Designing a minibinder against a DUF4261 domain-containing protein from Alphaproteobacteria

Target sequence: MSAHSDDPARPEPADDLLILVPRGSRPTAAAITQVARNAPWLDHAGPELGGTAGGTIALQRAGLGFDLAGLAPGVPLPVPHPLCACELPDDFAPASIAAVSLRLGPHIEAGRGNLAILREWFALAAALADSLGASGIVWTPAGLALGPALLARNLQAWAARGELPVTLLASFNPTLDGAVQSSGLAFFTGQEFRIEPQLVGGTQQVDTLARLLFRHLVYAGPQSETGHLSTPDGHPLRIEPAAEGRTIRVWPG

Starting binder sequence: MTKKEKRKIVDLIIEELIEIAKKGNKEQRKFIRVLFKFVIGEYKGEEIPEKKKFILSKDEVKIGGKTLKFGSKGKKLIKLLKEFQKIFDQ

The predicted pose of the binder on its target:
């Protein structure tokens, strides 16, 4: 059986950080090289990868390799939609932005779930966004558009306390049938959770519950059997993986 | 040793490599990139061509004929790499 994802001519969606620059200000590889000469947060820029149509340059930070793609004069990268926007600038205009993509380089891609690598990845994206006058960044695994102030605040907290920054990594979306659906957990575990309507209706602070579940599941890993969790308040929860293995249903006790 | 305990050692090594690279010179960063490849690859069970040349001593690491000496600021990394070696490749 063939599906669209098996078509070698069709690019697959990437897990990356998109940097949202003004449309007329998409950087060239030369511009990135120039930024790197005066940037203490960047060890090295280059080599340029691919031809004009490719628009990619390798970057190194803290010994970690990254690829920055979507550079001018090549074709702009698509921005996924819909996006959950968090503290984007008041003058943000989707029609006036373009994206460049920051991905983990091939030597460290297998380490993508490591929190220290993830922290450096976000930190590099934030520094690039600031240097390029970007409106914000997008964490594509969660469809989450993050404004500069939010990003700076949460990165500082991450560096200071080492706590998983749920605000940067996940979105929690109400469904038409009254559930709350996570987005972004699959980057870590291959699964997303769904807080069932029975639990949503019985919980005053659903966002707090969702954040607790996200943090727990990132550290616990993929769930293959029904399990139980107690909130700090002592309220029992039942964590029930669906038969297809990609959804975790969360119920009262 | 459990998978969780093995992951903890790898996480500590990666954190230490990042810290050394941030404070290190260009040569140290080049060598640390090689260490990232070995540590991540071995944890994921990948075939790593140079793994039999991964030699640790009191204050240095040797990989594929290249040597980096860490001195006192590298003591924690060397200790973690020794534990990693015992767990993953004996």
């Amino acid at each position: 059986m063939s599906a669209h994802s098996d078509d070698p001519a069709r690019p697959e969606p990437a897990d990356d950080l998109l940097i949202l620059v003004p449309r007329g200000s998409r950087p060239t590889a030369a511009a990135i090289t120039q930024v790197a000469r005066n940037a203490p947060w960047l060890d090295h820029a280059g080599p340029e990868l691919g031809g004009t149509a490719g628009g990619t340059i390798a970057l190194q930070r803290a010994g970690l390799g990254f690829d920055l793609a979507g550079l001018a004069p090549g074709v702009p990268l698509p921005v996924p939609h819909p996006l959950c926007a968090c503290e984007l600038p008041d003058d943000f205009a989707p029609a006036s932005i373009a994206a460049v993509s920051l991905r983990l380089g091939p030597h460290i891609e297998a380490g993508r779930g490591n929190l220290a690598i993830l922290r450096e990845w976000f930190a590099l994206a934030a520094a690039l966004a600031d240097s390029l006058g970007a409106s914000g960044i997008v964490w594509t695994p969660a469809g989450l558009a993050l404004g500069p102030a939010l990003l700076a605040r949460n990165l500082q907290a991450w560096a200071a306390r080492g706590e998983l920054p749920v605000t940067l990594l996940a979105s929690f979306n109400p469904t038409l049938d009254g559930a709350v659906q996570s987005s972004g957990l699959a980057f870590f575990t291959g699964q997303e959770f769904r807080i069932e309507p029975q639990l949503v209706g019985g919980t005053q602070q659903v966002d707090t519950l969702a954040r607790l579940l996200f943090r727990h599941l990132v550290y616990a890993g993929p769930q293959s059997e029904t399990g139980h969790l107690s909130t700090p308040d002592g309220h029992p929860l039942r964590i029930e993986p669906a038969a297809e293995g990609r959804t975790i249903r969360v119920w009262p006790g | 040793m459990t998978k969780k305990e093995k992951r903890k050692i790898v996480d500590l090594i990666i954190e230490e490599l990042i810290e050394i690279a941030k404070k290190g010179n260009k040569e140290q960063r080049k060598f640390i990139r090689v260490l990232f490849k070995f540590v991540i690859g071995e944890y994921k069970g990948e075939e790593i061509p140079e793994k039999k040349k991964f030699i640790l001593s009191k204050d240095e690491v040797k990989i594929g004929g290249k040597t980096l000496k860490f001195g006192s600021k590298g003591k924690k990394l060397i200790k973690l790499l020794k534990e990693f070696q015992k767990i993953f490749d004996q």

All structures, and all verdicts on whether binding rose, fell or held steady, were computed rather than measured.

Trial 1. The replacements I14H and E15W were made in the binder's first helix, where I14 had rested against target N114 and I117, and E15 against target A116. Predicted binding was greatly reduced. No reliable binding mode emerged. A polar ring may have suited I117 poorly, or tryptophan may have been too bulky beside A116, but the effects could not be separated.

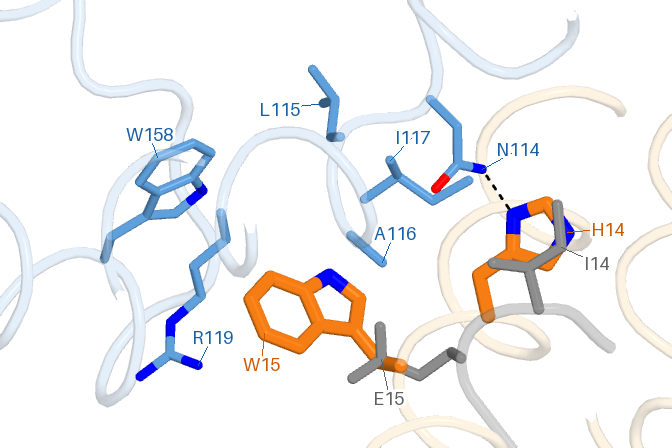
I14H and E15W near target N114, A116 and I117, with old side chains in gray, new ones in orange and target residues in blue. The close-ups each come from a single predicted structure, whose polar contacts are dashed; only those that persist from model to model count as bonds in the text.

Trial 2. A21K in the first helix was paired with F36V in the second. A21 had touched target A62, and F36 had covered target G63 and L64. The variant scored far below the parent sequence and could not be placed on the target with confidence. Lysine may have crowded this loop, while valine may have left part of its surface uncovered.

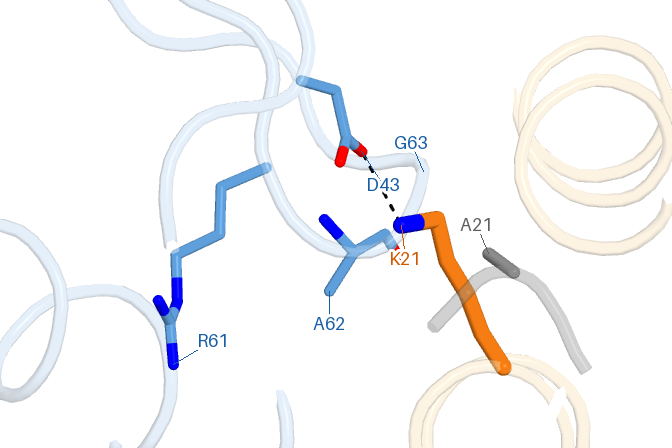
A21K beside target R61, A62 and G63.

Trial 3. I18E and R33M were tested together. Binder I18 had lain against target L64, A116 and E120, while R33, in the second helix, had hydrogen-bonded to target Q60 and touched G63. The pair was predicted to be highly damaging, and the model gave no dependable complex. A negative charge between nonpolar residues and the acidic E120 was a plausible cause, although methionine also lacked arginine's hydrogen-bonding group.

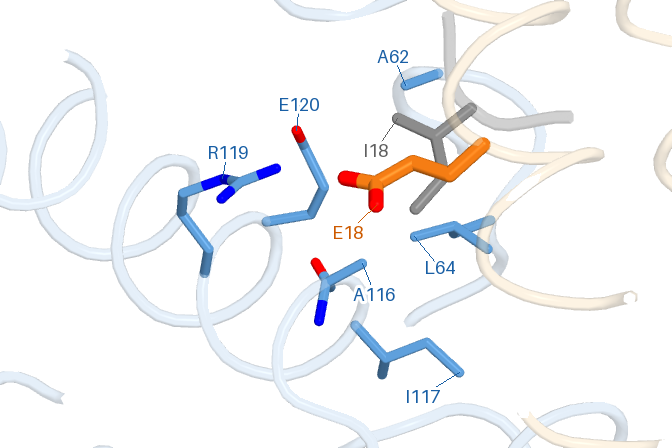
I18E near target L64, A116 and E120.

Trial 4. I18V and R33L altered the same positions, where isoleucine had met target L64, A116 and E120, and arginine Q60 and G63. Predicted affinity decreased. V18 retained only the contact with E120, and L33 lay against G63 and L64 without bonding to Q60. Poorer filling by valine, the missing hydrogen bond or both could have been responsible.

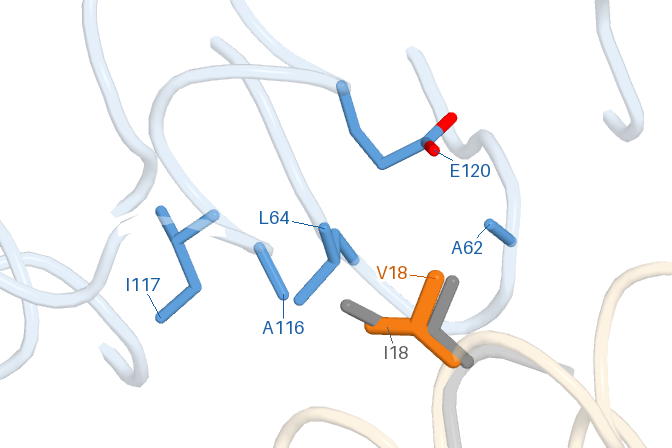
I18V with target L64, A116 and E120.

Trial 5. I40Q changed a second-helix residue that had nestled against target I108 and A110. This replacement was predicted to be strongly deleterious. Q40 only grazed target H107, I108, A110 and G111. The patch probably needed a hydrophobic partner, and the polar amide found no hydrogen bond to compensate.

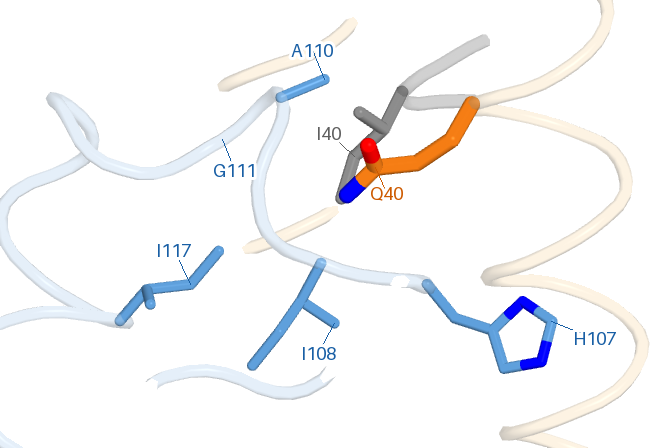
I40Q beside target H107, I108, A110 and G111.

Trial 6. A21G removed the binder methyl group that had touched target A62. Predicted binding was essentially unchanged, and the parent sequence was kept. Glycine made only faint contact with A62, which suggested that the methyl group had contributed little.

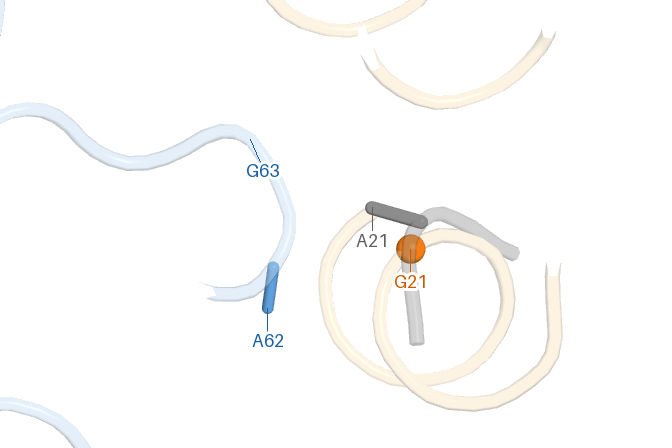
A21G opposite target A62 and G63.

Trial 7. F36K replaced the binder's aromatic ring over target G63 and L64. The variant scored below the parent sequence. K36 still touched both residues and added a hydrogen bond to the backbone of target A62, while binder E19 came near the like-charged target E120. The new bond apparently did not make up for that repulsion and the loss of a broad nonpolar face.

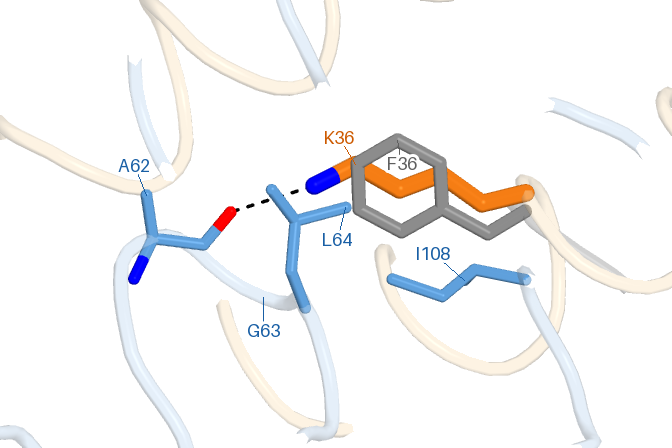
F36K near target A62, G63 and L64.

Trial 8. D11M was combined with I40V. In the first helix, D11 had hydrogen-bonded to target N114, and in the second, I40 had contacted target I108 and A110. Predicted affinity decreased sharply, and no credible arrangement of the complex was found. Methionine could not reproduce aspartate's bond and valine may have been too short to cover its patch, but neither was tested alone.

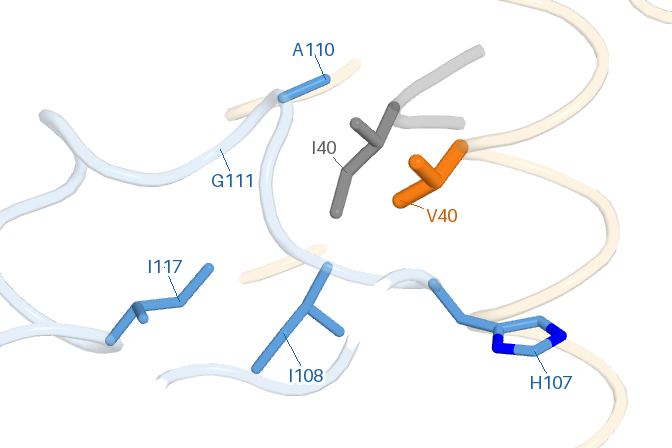
I40V near target I108 and A110.

Trial 9. F36W and K37L changed neighboring residues in the second helix. F36 had covered target G63 and L64, whereas K37 had only brushed target H107. The combination was predicted to be very damaging. W36 kept the old contacts, reached target I117 and hydrogen-bonded to the G63 backbone, but L37 made no consistent contact. Binder R33 lost touch with G63, and binder E19 approached the like-charged target E120. The larger ring may have shifted the binder, though the contacts did not clearly explain so large a loss.

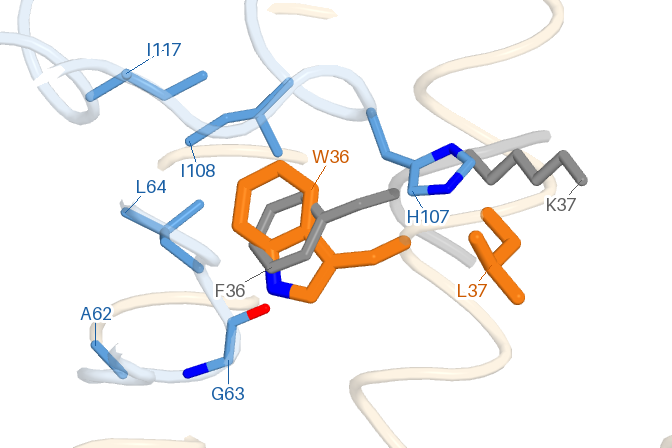
F36W and K37L with target G63, L64, H107 and I117.

Trial 10. K22L was made together with R33H. In the first helix, K22 had touched target A62 and formed a salt bridge with E120, while lying near the positively charged target R61 and R119. Binder R33 had hydrogen-bonded to target Q60 and touched G63. Predicted binding was improved, and this variant became the parent sequence. L22 rested against A62 and E120, while H33 contacted Q60, G63 and target H107 and hydrogen-bonded to the G63 backbone. Relief of charge repulsion may have outweighed the lost salt bridge, and histidine may have fitted the loop better, but neither replacement could be credited alone.

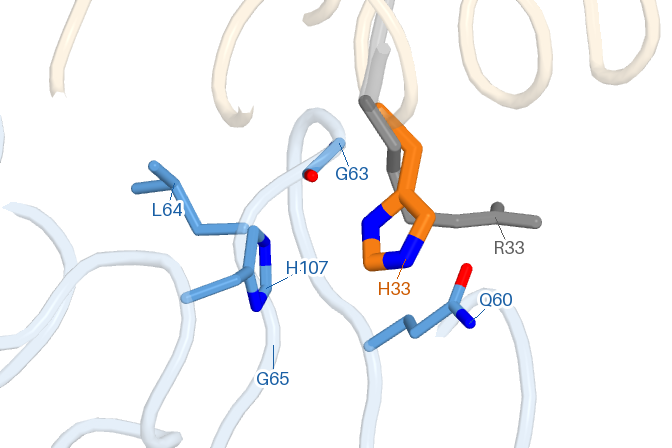
R33H among target Q60, G63 and H107.

Trial 11. L22N replaced the newly introduced leucine, which had touched target A62 and E120. It was predicted to be neutral, and the parent sequence kept L22. N22 hydrogen-bonded to E120, and binder K26 gained a hydrogen bond to the backbone of target D43. These polar contacts seemed to offset the lost packing, so the position apparently did not require a hydrophobic residue.

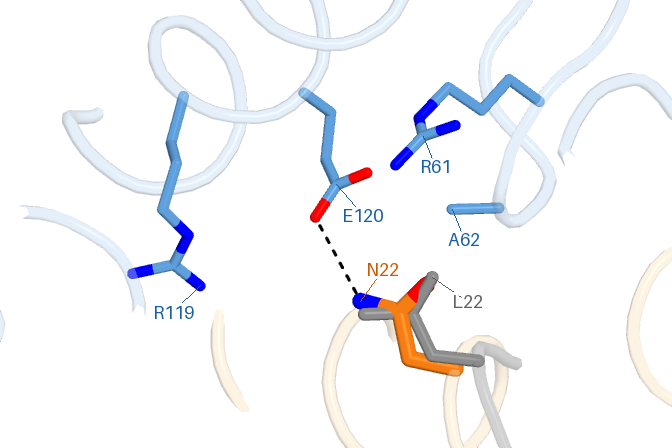
L22N near target R61, A62, R119 and E120.

Trial 12. I14N was paired with R29K. Binder I14 had met target N114 and I117, and R29, in the second helix, had formed a salt bridge with target D43. Predicted binding was severely reduced, with no trustworthy model of the complex. Because lysine preserved the positive charge, placing a polar residue against I117 seemed the likelier cause, although arginine's reach and shape could also have mattered.

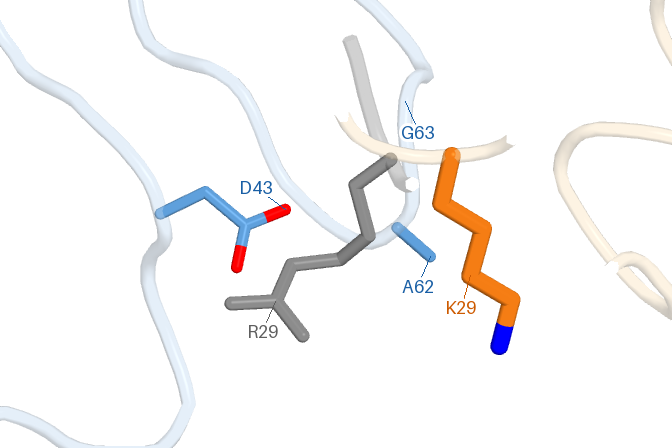
R29K near target D43.

Trial 13. D11S and L22A shortened two first-helix side chains. In the current parent sequence, D11 had only lightly touched target N114, and L22 had contacted target A62 and E120. The variant scored far below that parent. S11 hydrogen-bonded to N114 through both side chain and backbone, but A22 made no lasting contact. Binder I40 shifted from target A110 toward H107, and binder Y43 lost its contact with target G111 and its hydrogen bond to N114. Alanine may have been too small to anchor the helix, or serine's new bonds may have drawn the binder out of position.

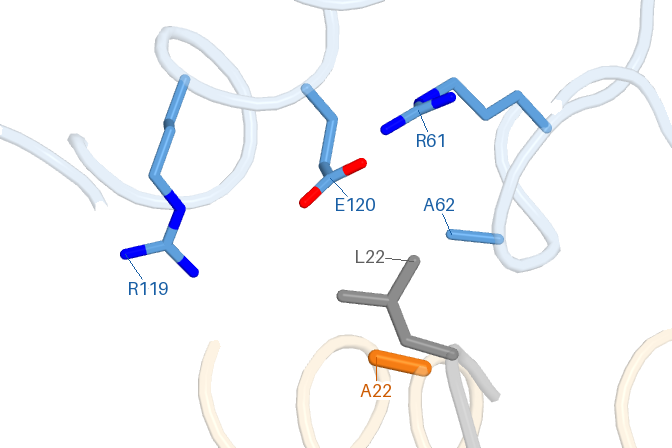
L22A opposite target A62 and E120.

Trial 14. I18E and L22N were combined in the first helix. I18 had been in contact with target L64, A116, I117 and E120, and L22 with target A62 and E120. Predicted affinity decreased steeply, and the binder's placement was uncertain. Since L22N alone had been tolerated in the model, I18E was the probable cause. As suspected in trial 3, a largely nonpolar site bordered by E120 appeared to reject a negative charge.

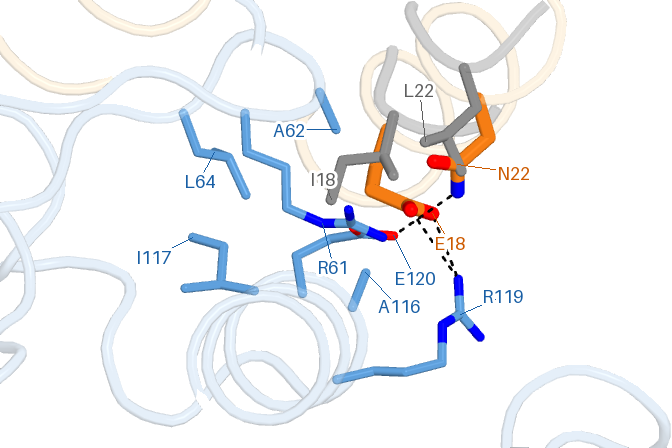
I18E and L22N near target A62, L64, A116, I117 and E120.

Trial 15. G74T added a side chain in the binder's third helix, where glycine had made no regular contact with the target. The replacement was predicted to be deleterious. T74 also stayed clear of the target, yet binder Y43 lost its hydrogen bond to target N114. The branched side chain may have disturbed the binder's own fold, but the contacts offered no direct explanation.

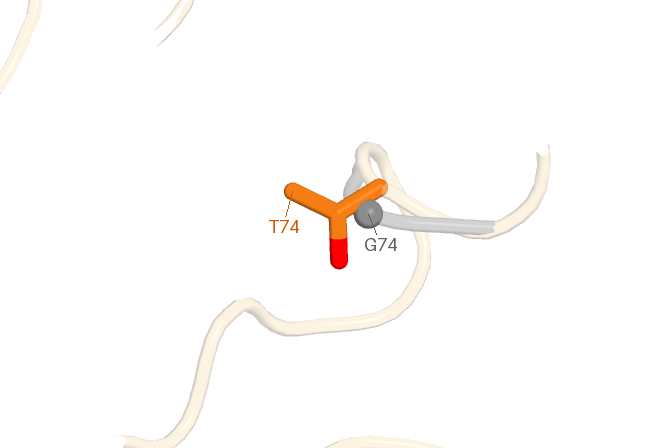
G74T, with no target residue close enough to be drawn.

Trial 16. I40L moved the branch point of the binder side chain that had lain against target I108 and A110. This was predicted to be advantageous, and the replacement was kept. L40 preserved both contacts and reached target G111, and binder R7 gained a hydrogen bond to the A110 backbone. Binder Y43 lost its interactions with target A110, G111 and N114. Leucine probably matched the loop's shape better while preserving the hydrophobic character that glutamine had lacked.

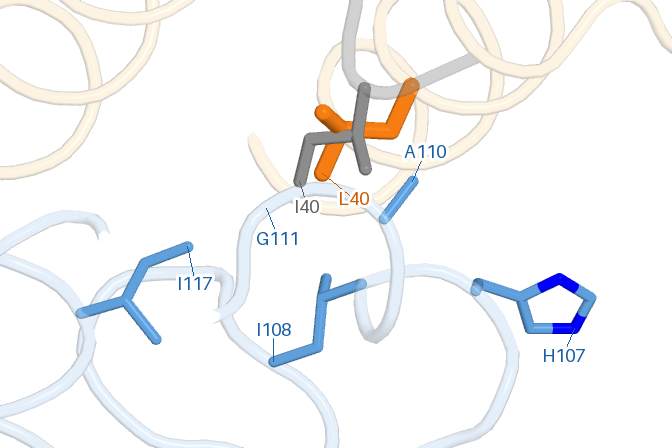
I40L against target I108, A110 and G111.

The best design carried K22L, R33H and I40L. Its predicted binding was greatly improved over the starting binder, and its interface was modelled with confidence.

Final binder sequence: MTKKEKRKIVDLIIEELIEIALKGNKEQRKFIHVLFKFVLGEYKGEEIPEKKKFILSKDEVKIGGKTLKFGSKGKKLIKLLKEFQKIFDQ

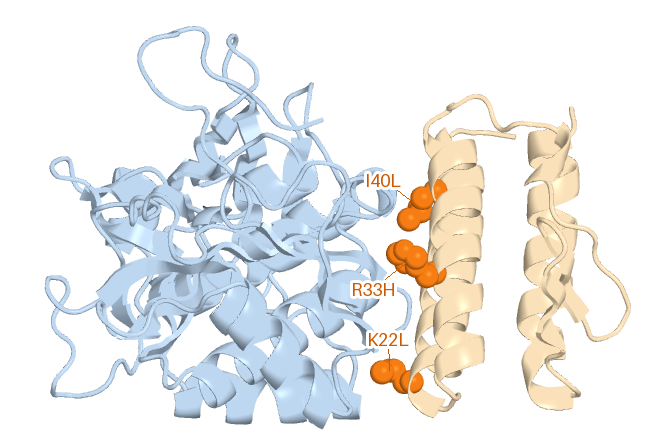
The final complex, with the target in pale blue, the binder in pale orange and the side chains that differ from the start as orange spheres.

Overall, the predictions favored an interface carried by hydrophobic side chains of the right shape on the binder's first two helices: I14 against target N114 and I117, I18 against target L64, A116, I117 and E120, F36 over target G63 and L64, and L40 against target I108, A110 and G111. Variants with polar or charged residues at these positions all scored lower, as did those with valine at 18, 36 or 40 or tryptophan at 36, although most included a second replacement.

Around this core, the predictions favored an uncharged residue at binder position 22 large enough to reach target E120, with leucine and asparagine about equal, together with H33 bonding to target Q60 and the G63 backbone. Binder position 21 tolerated alanine or glycine. The final model also had binder R7 bonded to the target backbone from A110 to R112, D11 bonded to target N114, R29 paired with target D43, and K37 and K44 touching target H107 and A110 respectively, though none of these was tested alone. The clearest things to avoid, according to the predictions, were glutamate at binder position 18, lysine at 36, glutamine at 40 and, away from the interface, threonine at 74.